The starting design was a 120-residue nanobody, modelled against a galectin from the fish genus Oryzias.

Target sequence: MAPSMAIQNMSFRLGQSMAIVGTIKPDAANFSVNIGNNDQNIALHLNPRFDAFGERDTIVCNSQQQGMWQQEVRPGGFCFFRGENFKIIIKLTSTGFVVTLPNGSKICFPNRFNSDKYSFFRFDGDVRIKSFEIY

Starting nanobody: DVQLVESGGGLVQPGGSLRLSCAASGDDFIFNIMGWYRQAPGKQRELVATISDGGNAKYADSVKGRFTISRDNAKNTVYLQMNSLRPEDTAVYYCNAYYWTITTDDELYWGQGTLVTVSS

Structure prediction before any mutation:
């Protein structure tokens, strides 16, 4: 597995936005943005797949509770390109996560944990993170 | 401020071709992504094609093999070559452009739309 980057001791609260800027590796298979409480409790697993796990050019979203993956959602809207920069914005709203994709379109994923705060963030896979900001 | 100006729409018979253009004026941005969307009467606006500033394109399944998106970064212009047109391609076609940086606000711009009618 490619190395991951984790951030702790920051708060992402209801009403806030998270901006993530990075570069996708030229030979990328997939990457993920993970927001949760810890390594085993992920409220949003946002997983663009170029060619991984039997999926091609597909965004897969899920949550993980106590180490167990829940029901996957495939909202569409894949707009990532190998070797290019990207920006993702994620807003935590009362109905869930609203994700602004690099082309400005939006997808949604429910806040299955129904928490108003998350403090664990992890980036996995074939990306290099350049910037991370909560505001 | 930035304005997107579309051209090339019109009336065409089934099997015909049209080329849409959308030029950005104002600031000299190179947009991170430009695209074409369409909206038929009574339907939701749908993605037709997008193209990154690196030239990578993506298409809706319904237009693959028939439509080609391209862009000229020096002119800040995006094009949609539409071949083998069908009556179901009838719609108002909108271009858009999305600009973002690490530290500034993102900006999404839309054109006013250009009507494409495919009928005998």
């Amino acid at each position: 597995m490619a190395p991951s980057m984790a951030i702790q001791n920051m708060s992402f609260r209801l009403g806030q936005s998270m901006a993530i800027v990075g570069t996708i590796k030229p030979d990328a298979a997939n990457f993920s943005v993970n927001i949760g409480n810890n390594d085993q409790n992920i409220a949003l697993h946002l997983n663009p797949r170029f060619d991984a796990f039997g999926e091609r050019d597909t965004i897969v979203c899920n949550s993980q509770q106590q180490g167990m993956w829940q029901q996957e959602v495939r909202p569409g809207g894949f707009c990532f390109f190998r070797g290019e920069n990207f920006k993702i914005i994620i807003k935590l709203t009362s109905t869930g996560f609203v994700v602004t994709l690099p082309n400005g379109s939006k997808i949604c994923f429910p806040n299955r944990f129904n928490s108003d705060k998350y403090s664990f963030f992890r980036f996995d896979g074939d990306v290099r993170i350049k910037s991370f900001e909560i505001y | 401020d930035v304005q997107l100006v579309e051209s090339g729409g019109g009336l065409v018979q089934p099997g015909g071709s049209l080329r849409l253009s959308c030029a950005a004026s104002g600031d000299d941005f190179i947009f991170n992504i430009m695209g074409w969307y369409r909206q038929a009467p009574g339907k939701q606006r749908e993605l037709v094609a997008t193209i990154s500033d690196g030239g990578n394109a993506k298409y809706a399944d319904s237009v693959k093999g028939r439509f080609t998106i391209s862009r000229d970064n020096a002119k800040n212009t995006v094009y949609l070559q539409m071949n083998s047109l069908r009556p179901e391609d009838t719609a108002v076609y909108y271009c858009n452009a999305y600009y973002w940086t690490i530290t500034t606000d993102d900006e999404l711009y839309w054109g006013q739309g250009t009507l494409v009618t495919v009928s005998s």

Residues are numbered sequentially along each chain, without an antibody numbering scheme. All the structures and outcomes here came from computation, and none was measured in an experiment.

The nanobody sat against several of the target's strands and their neighbouring loops. Its CDR2 gathered around the target's Phe81 and Glu84 and reached across to Phe78 and Asp57, while Ile33 in CDR1 rested on the target's Asn103. CDR3 covered the target from Pro102 to Gly104 and from Asn85 to Lys87, extending as far as Val21 and Lys130. Each candidate was made from the best design up to that point, called the parent sequence.

The first candidate carried Trp100Met in CDR3, and its predicted affinity stood below that of the parent sequence. The tryptophan had lain against the target's Asn85, Phe86 and Lys87, but with methionine the complex could not be modelled reliably. A thin, flexible side chain probably could not replace the broad ring across that stretch of strand.

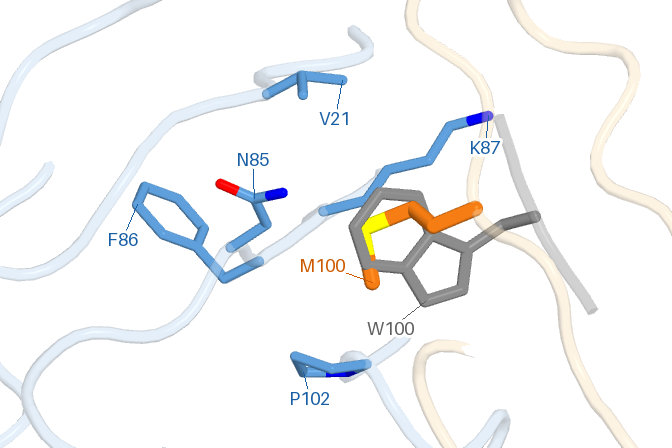
Trp100Met near the target's Asn85, Phe86 and Lys87, with the old side chain in gray, the new one in orange and target residues in blue. Here and below, any dashes link polar atoms that lie close in one sampled model; the discussion ignores those that don't recur across predictions.

Asn56Phe, in CDR2, brought a predicted loss of affinity. The asparagine had both leaned on the target's Phe81 and hydrogen-bonded to Glu84. The variant's placement was uncertain, but phenylalanine has no side-chain donor to offer a carboxylate, which may explain the loss.

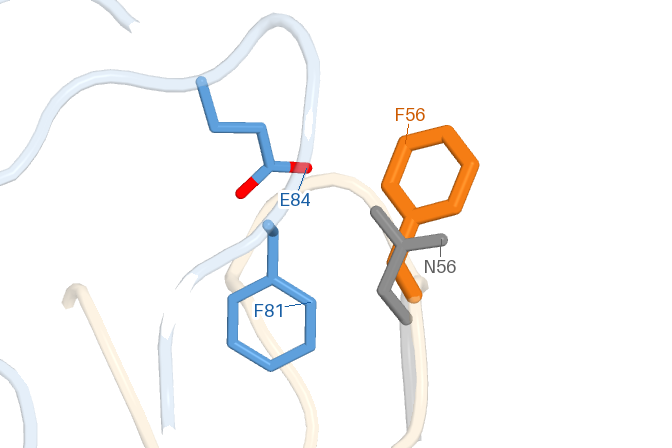
Asn56Phe beside the target's Phe81 and Glu84.

For Ser52Asn, also in CDR2, binding was expected to be weaker than the parent sequence's. The serine had likewise touched the target's Phe81 and hydrogen-bonded to Glu84, and no dependable pose emerged for its replacement. Asparagine can donate hydrogen bonds too, so its extra size or different geometry may have been the difficulty.

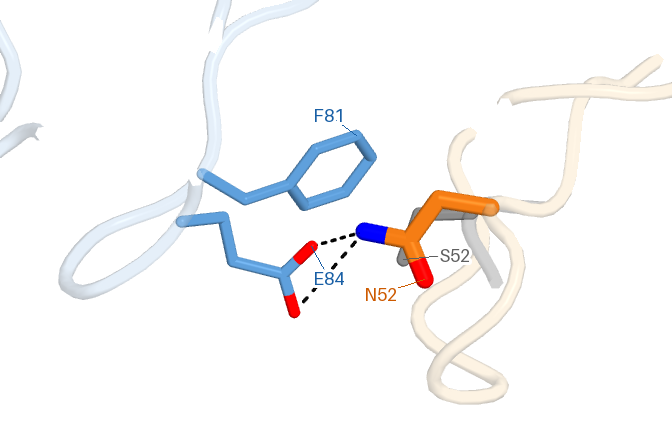
Ser52Asn with the target's Phe81 and Glu84.

The next candidate paired Ile102Leu with Asp106Glu in CDR3 and was predicted to be a looser binder. Ile102 had fitted against the target's Val21 and Lys130, and Asp106 had formed a salt bridge with Lys87. Both substitutions preserved the chemistry while altering shape or reach. With no trustworthy pose and both made at once, neither could be singled out.

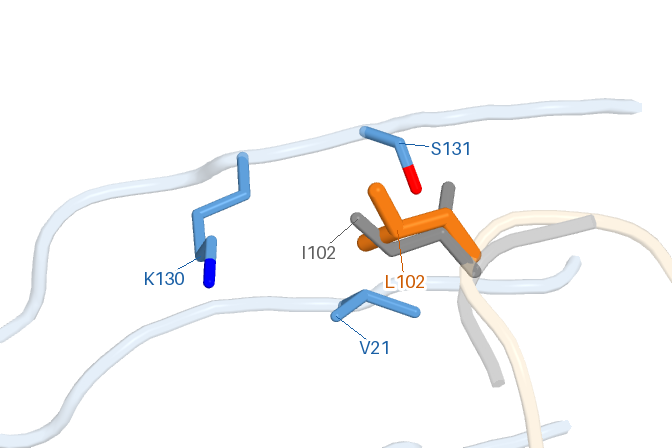
Ile102Leu near the target's Val21, Lys130 and Ser131.

With Asp106His, modelled affinity rose above that of the parent sequence. The salt bridge to the target's Lys87 disappeared, and the histidine settled against Ile89 instead. Nearby, the binder's Ile102 gained packing and a backbone hydrogen bond with the target's Ser131, and its Thr103 gained a backbone hydrogen bond to Lys87. A compact ring seemingly suited the nonpolar Ile89 and let CDR3 lie more closely along the strands, outweighing the lost charge pair. His106 was carried forward.

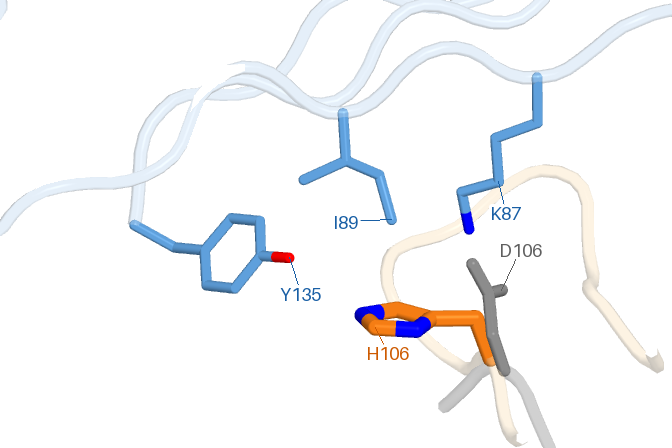
Asp106His among the target's Lys87, Ile89 and Tyr135.

Ser52Val gave a large predicted loss. Valine lacks the hydroxyl with which serine had bonded to the target's Glu84, and it adds a branch next to Phe81. The variant could not be placed with confidence, but together with the asparagine result it suggested that this position needed to be both small and polar.

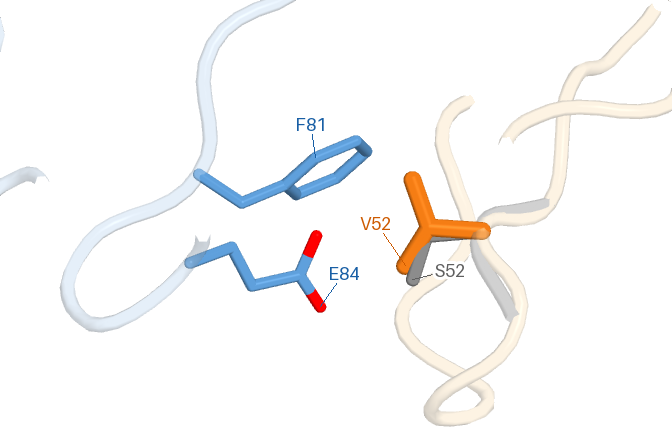
Ser52Val laid onto the earlier design's pose, beside the target's Phe81 and Glu84.

For Tyr98Gln, in CDR3, we expected much weaker binding than the parent sequence's. The tyrosine had spread over the target's Pro102, Asn103 and Gly104, whereas the glutamine variant found no convincing pose. Proline and glycine offer good surfaces for a flat aromatic ring, and a flexible amide probably covered them poorly.

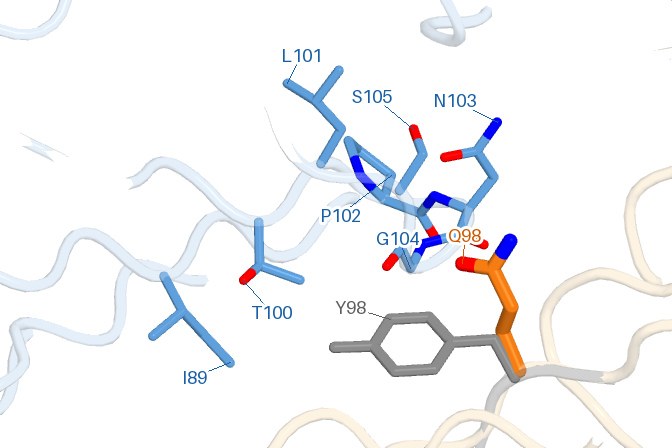
Tyr98Gln laid onto the earlier design's pose, near the target's Pro102, Asn103 and Gly104.

Gly54Arg, in CDR2, produced a far tighter predicted binder. The glycine had only grazed the target's Glu84, while the arginine lay against it. Added surface and a positive charge plausibly helped here, especially as the binder's Asp53 sat close to the same glutamate, although no salt bridge was seen. Arg54 joined the parent sequence.

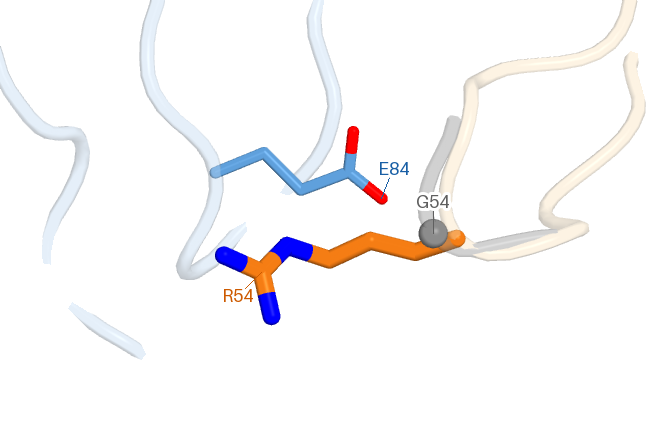
Gly54Arg next to the target's Glu84.

After His106Trp, computed affinity stood far below that of the parent sequence. Histidine had rested on the target's Ile89, and the tryptophan variant had no reliable placement. If a ring was useful at this spot, the larger double ring was perhaps more than the space allowed.

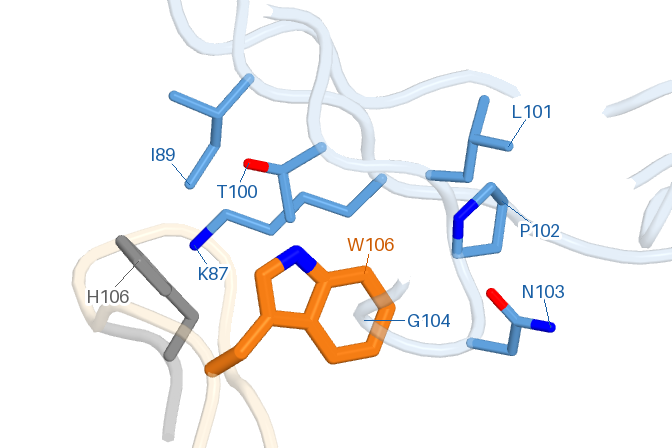
His106Trp with the target's Lys87, Ile89 and the stretch from Thr100 to Gly104.

Thr50Val, in CDR2, brought a predicted gain. The threonine had hardly reached the target's Asn103, but valine made proper contact with it. The binder's Ile33 also gained contact with the target's Pro102, and framework residue Tyr37 formed a hydrogen bond to Asn103, while the binder's Thr104 lost contact with Glu133. Trading a hydroxyl for a methyl changes size very little, so the benefit may have come from snugger seating against this target loop. Val50 was kept.

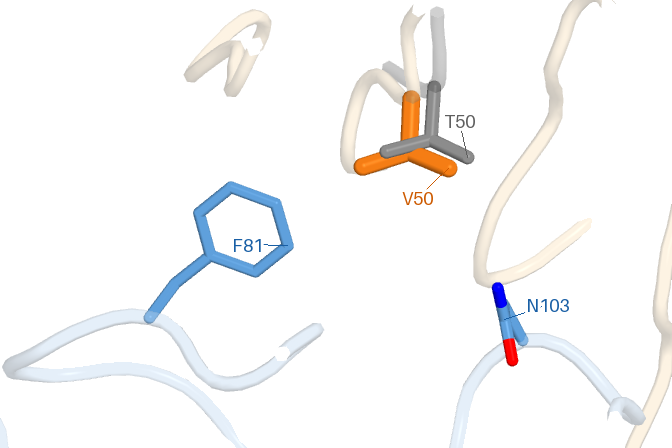
Thr50Val between the target's Phe81 and Asn103.

For Asn56Ile, binding was expected to be far weaker than the parent sequence's. Isoleucine still lay against the target's Phe81, but the hydrogen bond to Glu84 was gone. Two different hydrophobic residues had now fared worse here, suggesting that packing alone could not replace asparagine's bond to the glutamate.

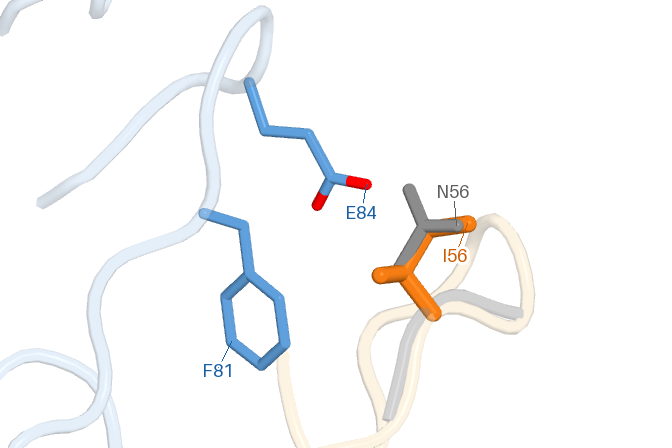
Asn56Ile alongside the target's Phe81 and Glu84.

A candidate combining Arg54Ser in CDR2 with Thr101Asp in CDR3 was predicted to bind about as tightly as the parent sequence. By now the arginine was both lying on the target's Glu84 and hydrogen-bonding to the backbone of Gly83, whereas serine merely brushed Glu84. Asp101 preserved threonine's backbone hydrogen bond to the target's Lys87, and the binder's Thr104 regained contact with Glu133.

The substitutions may have offset each other, with an acid near Lys87 making up for the missing arginine. Alternatively, much of the earlier gain at position 54 may have come from replacing a flexible glycine. The pair could not distinguish these readings, and neither substitution was retained.

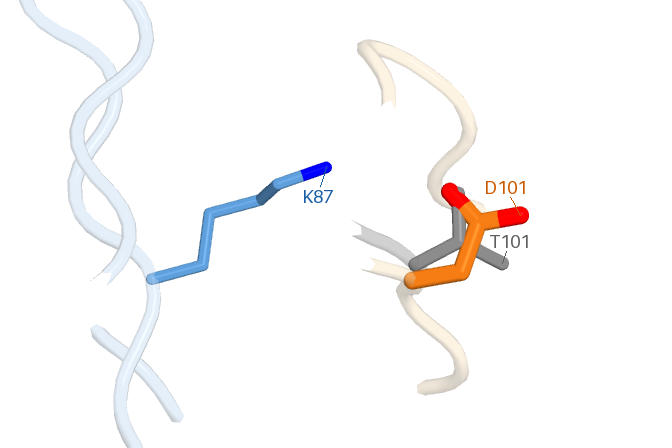
Thr101Asp beside the target's Lys87.

With Ile33Arg in CDR1 and Thr104Leu in CDR3, predicted affinity stood above that of the parent sequence. Arginine kept isoleucine's contacts with the target's Phe81, Pro102 and Asn103 and added a hydrogen bond to the backbone of Asn85. Leucine, larger and more hydrophobic than threonine, extended its contact from the target's Tyr135 to Glu133 as well. The binder's Trp100 also gained a hydrogen bond to the backbone of Pro102. Either substitution could have helped, and both were carried forward.

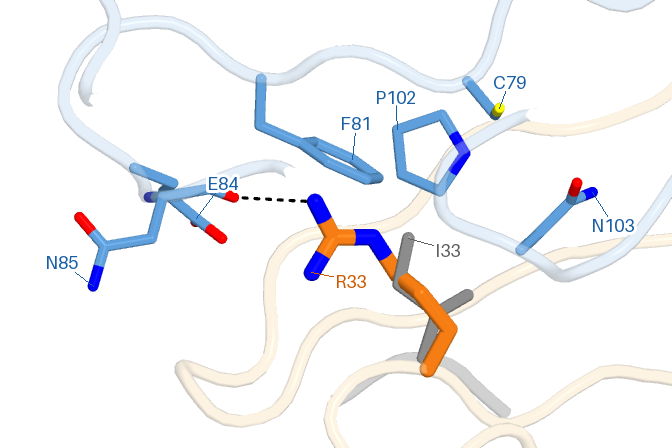
Ile33Arg among the target's Phe81, Asn85, Pro102 and Asn103.

Arg33Ser left predicted affinity about level. Of the arginine's partners on the target, serine retained only Asn103. The hydrogen bonds from the binder's Trp100 to Pro102 and from its Ile102 to Ser131 also vanished, so the contacts did not explain the tie. The result hinted that position 33 was tolerant and that Leu104 had mattered in the preceding gain, although leucine was never tried alone. The parent sequence kept Arg33.

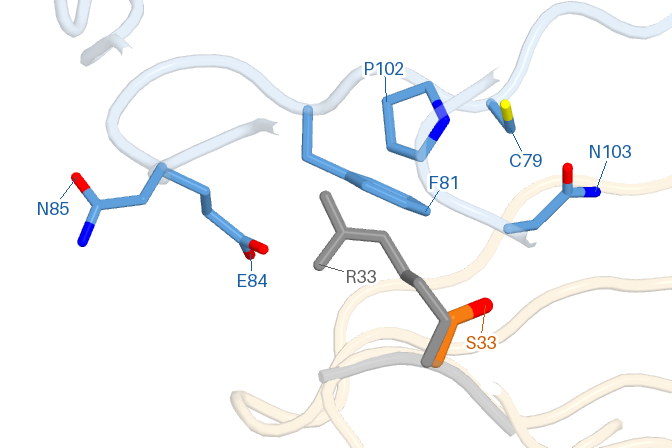
Arg33Ser with the target's Phe81, Asn85, Pro102 and Asn103.

For Val50Thr, which restored the original residue, we expected much weaker binding. Valine by this stage only skimmed the target's Phe81 and Asn103. Threonine pressed on Phe81, and the whole pose shifted. The binder's Arg33 gained a salt bridge with the target's Glu84 but lost Asn85, Pro102 and Asn103. Its Trp100 picked up Val21, and its His106 bonded to the backbone of Pro102. Those new contacts apparently did not compensate, and both trials at position 50 suggested that valine helped seat the nanobody despite touching little itself. Val50 stayed.

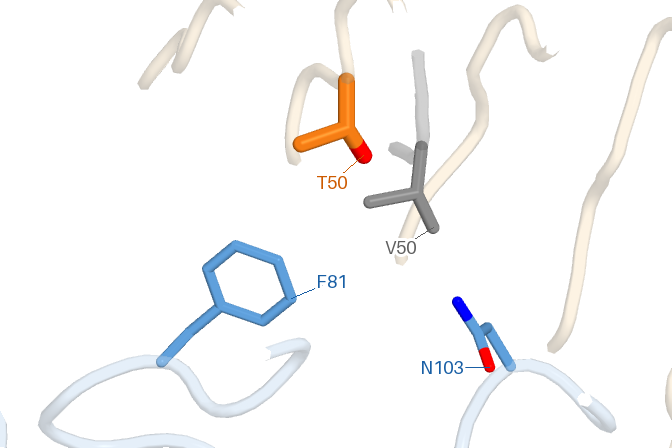
Val50Thr near the target's Phe81 and Asn103.

The best design overall therefore carried Ile33Arg, Thr50Val, Gly54Arg, Thr104Leu and Asp106His. It was predicted to bind far better than the start, and its interface was modelled with confidence.

Final nanobody: DVQLVESGGGLVQPGGSLRLSCAASGDDFIFNRMGWYRQAPGKQRELVAVISDRGNAKYADSVKGRFTISRDNAKNTVYLQMNSLRPEDTAVYYCNAYYWTITLDHELYWGQGTLVTVSS

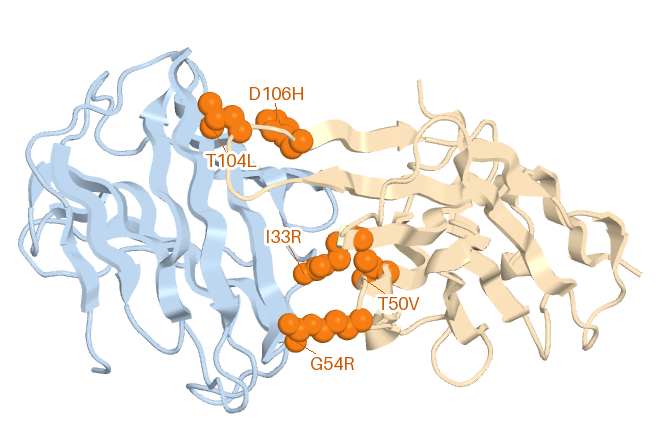
The whole final complex, with the target in pale blue, the binder in pale orange and side chains that differ from the start as orange spheres.

For this target, the predictions favor broad aromatic side chains in CDR3: Tyr98 over the target's loop at Pro102 and Asn103, and Trp100 along the strand from Asn85 to Lys87. Beyond them, the best model had backbone hydrogen bonds to the target's Lys87 and Ser131, with the binder's Ile102 against Val21 and Leu104 against Tyr135. At binder position 106, a modest ring facing the target's Ile89 is preferred to the original salt bridge.

Around the target's Phe81 and Glu84, the predictions favor small hydrogen-bond donors, specifically the binder's Ser52 and Asn56. They also favor valine at position 50 and arginine over glycine at 54, though serine served there when paired with Asp101. Position 33 appears more forgiving. The changes they argue against are hydrophobic residues at 52 or 56, extra bulk at 52, tryptophan at 106, threonine at 50, and flexible replacements for the aromatic rings at 98 and 100.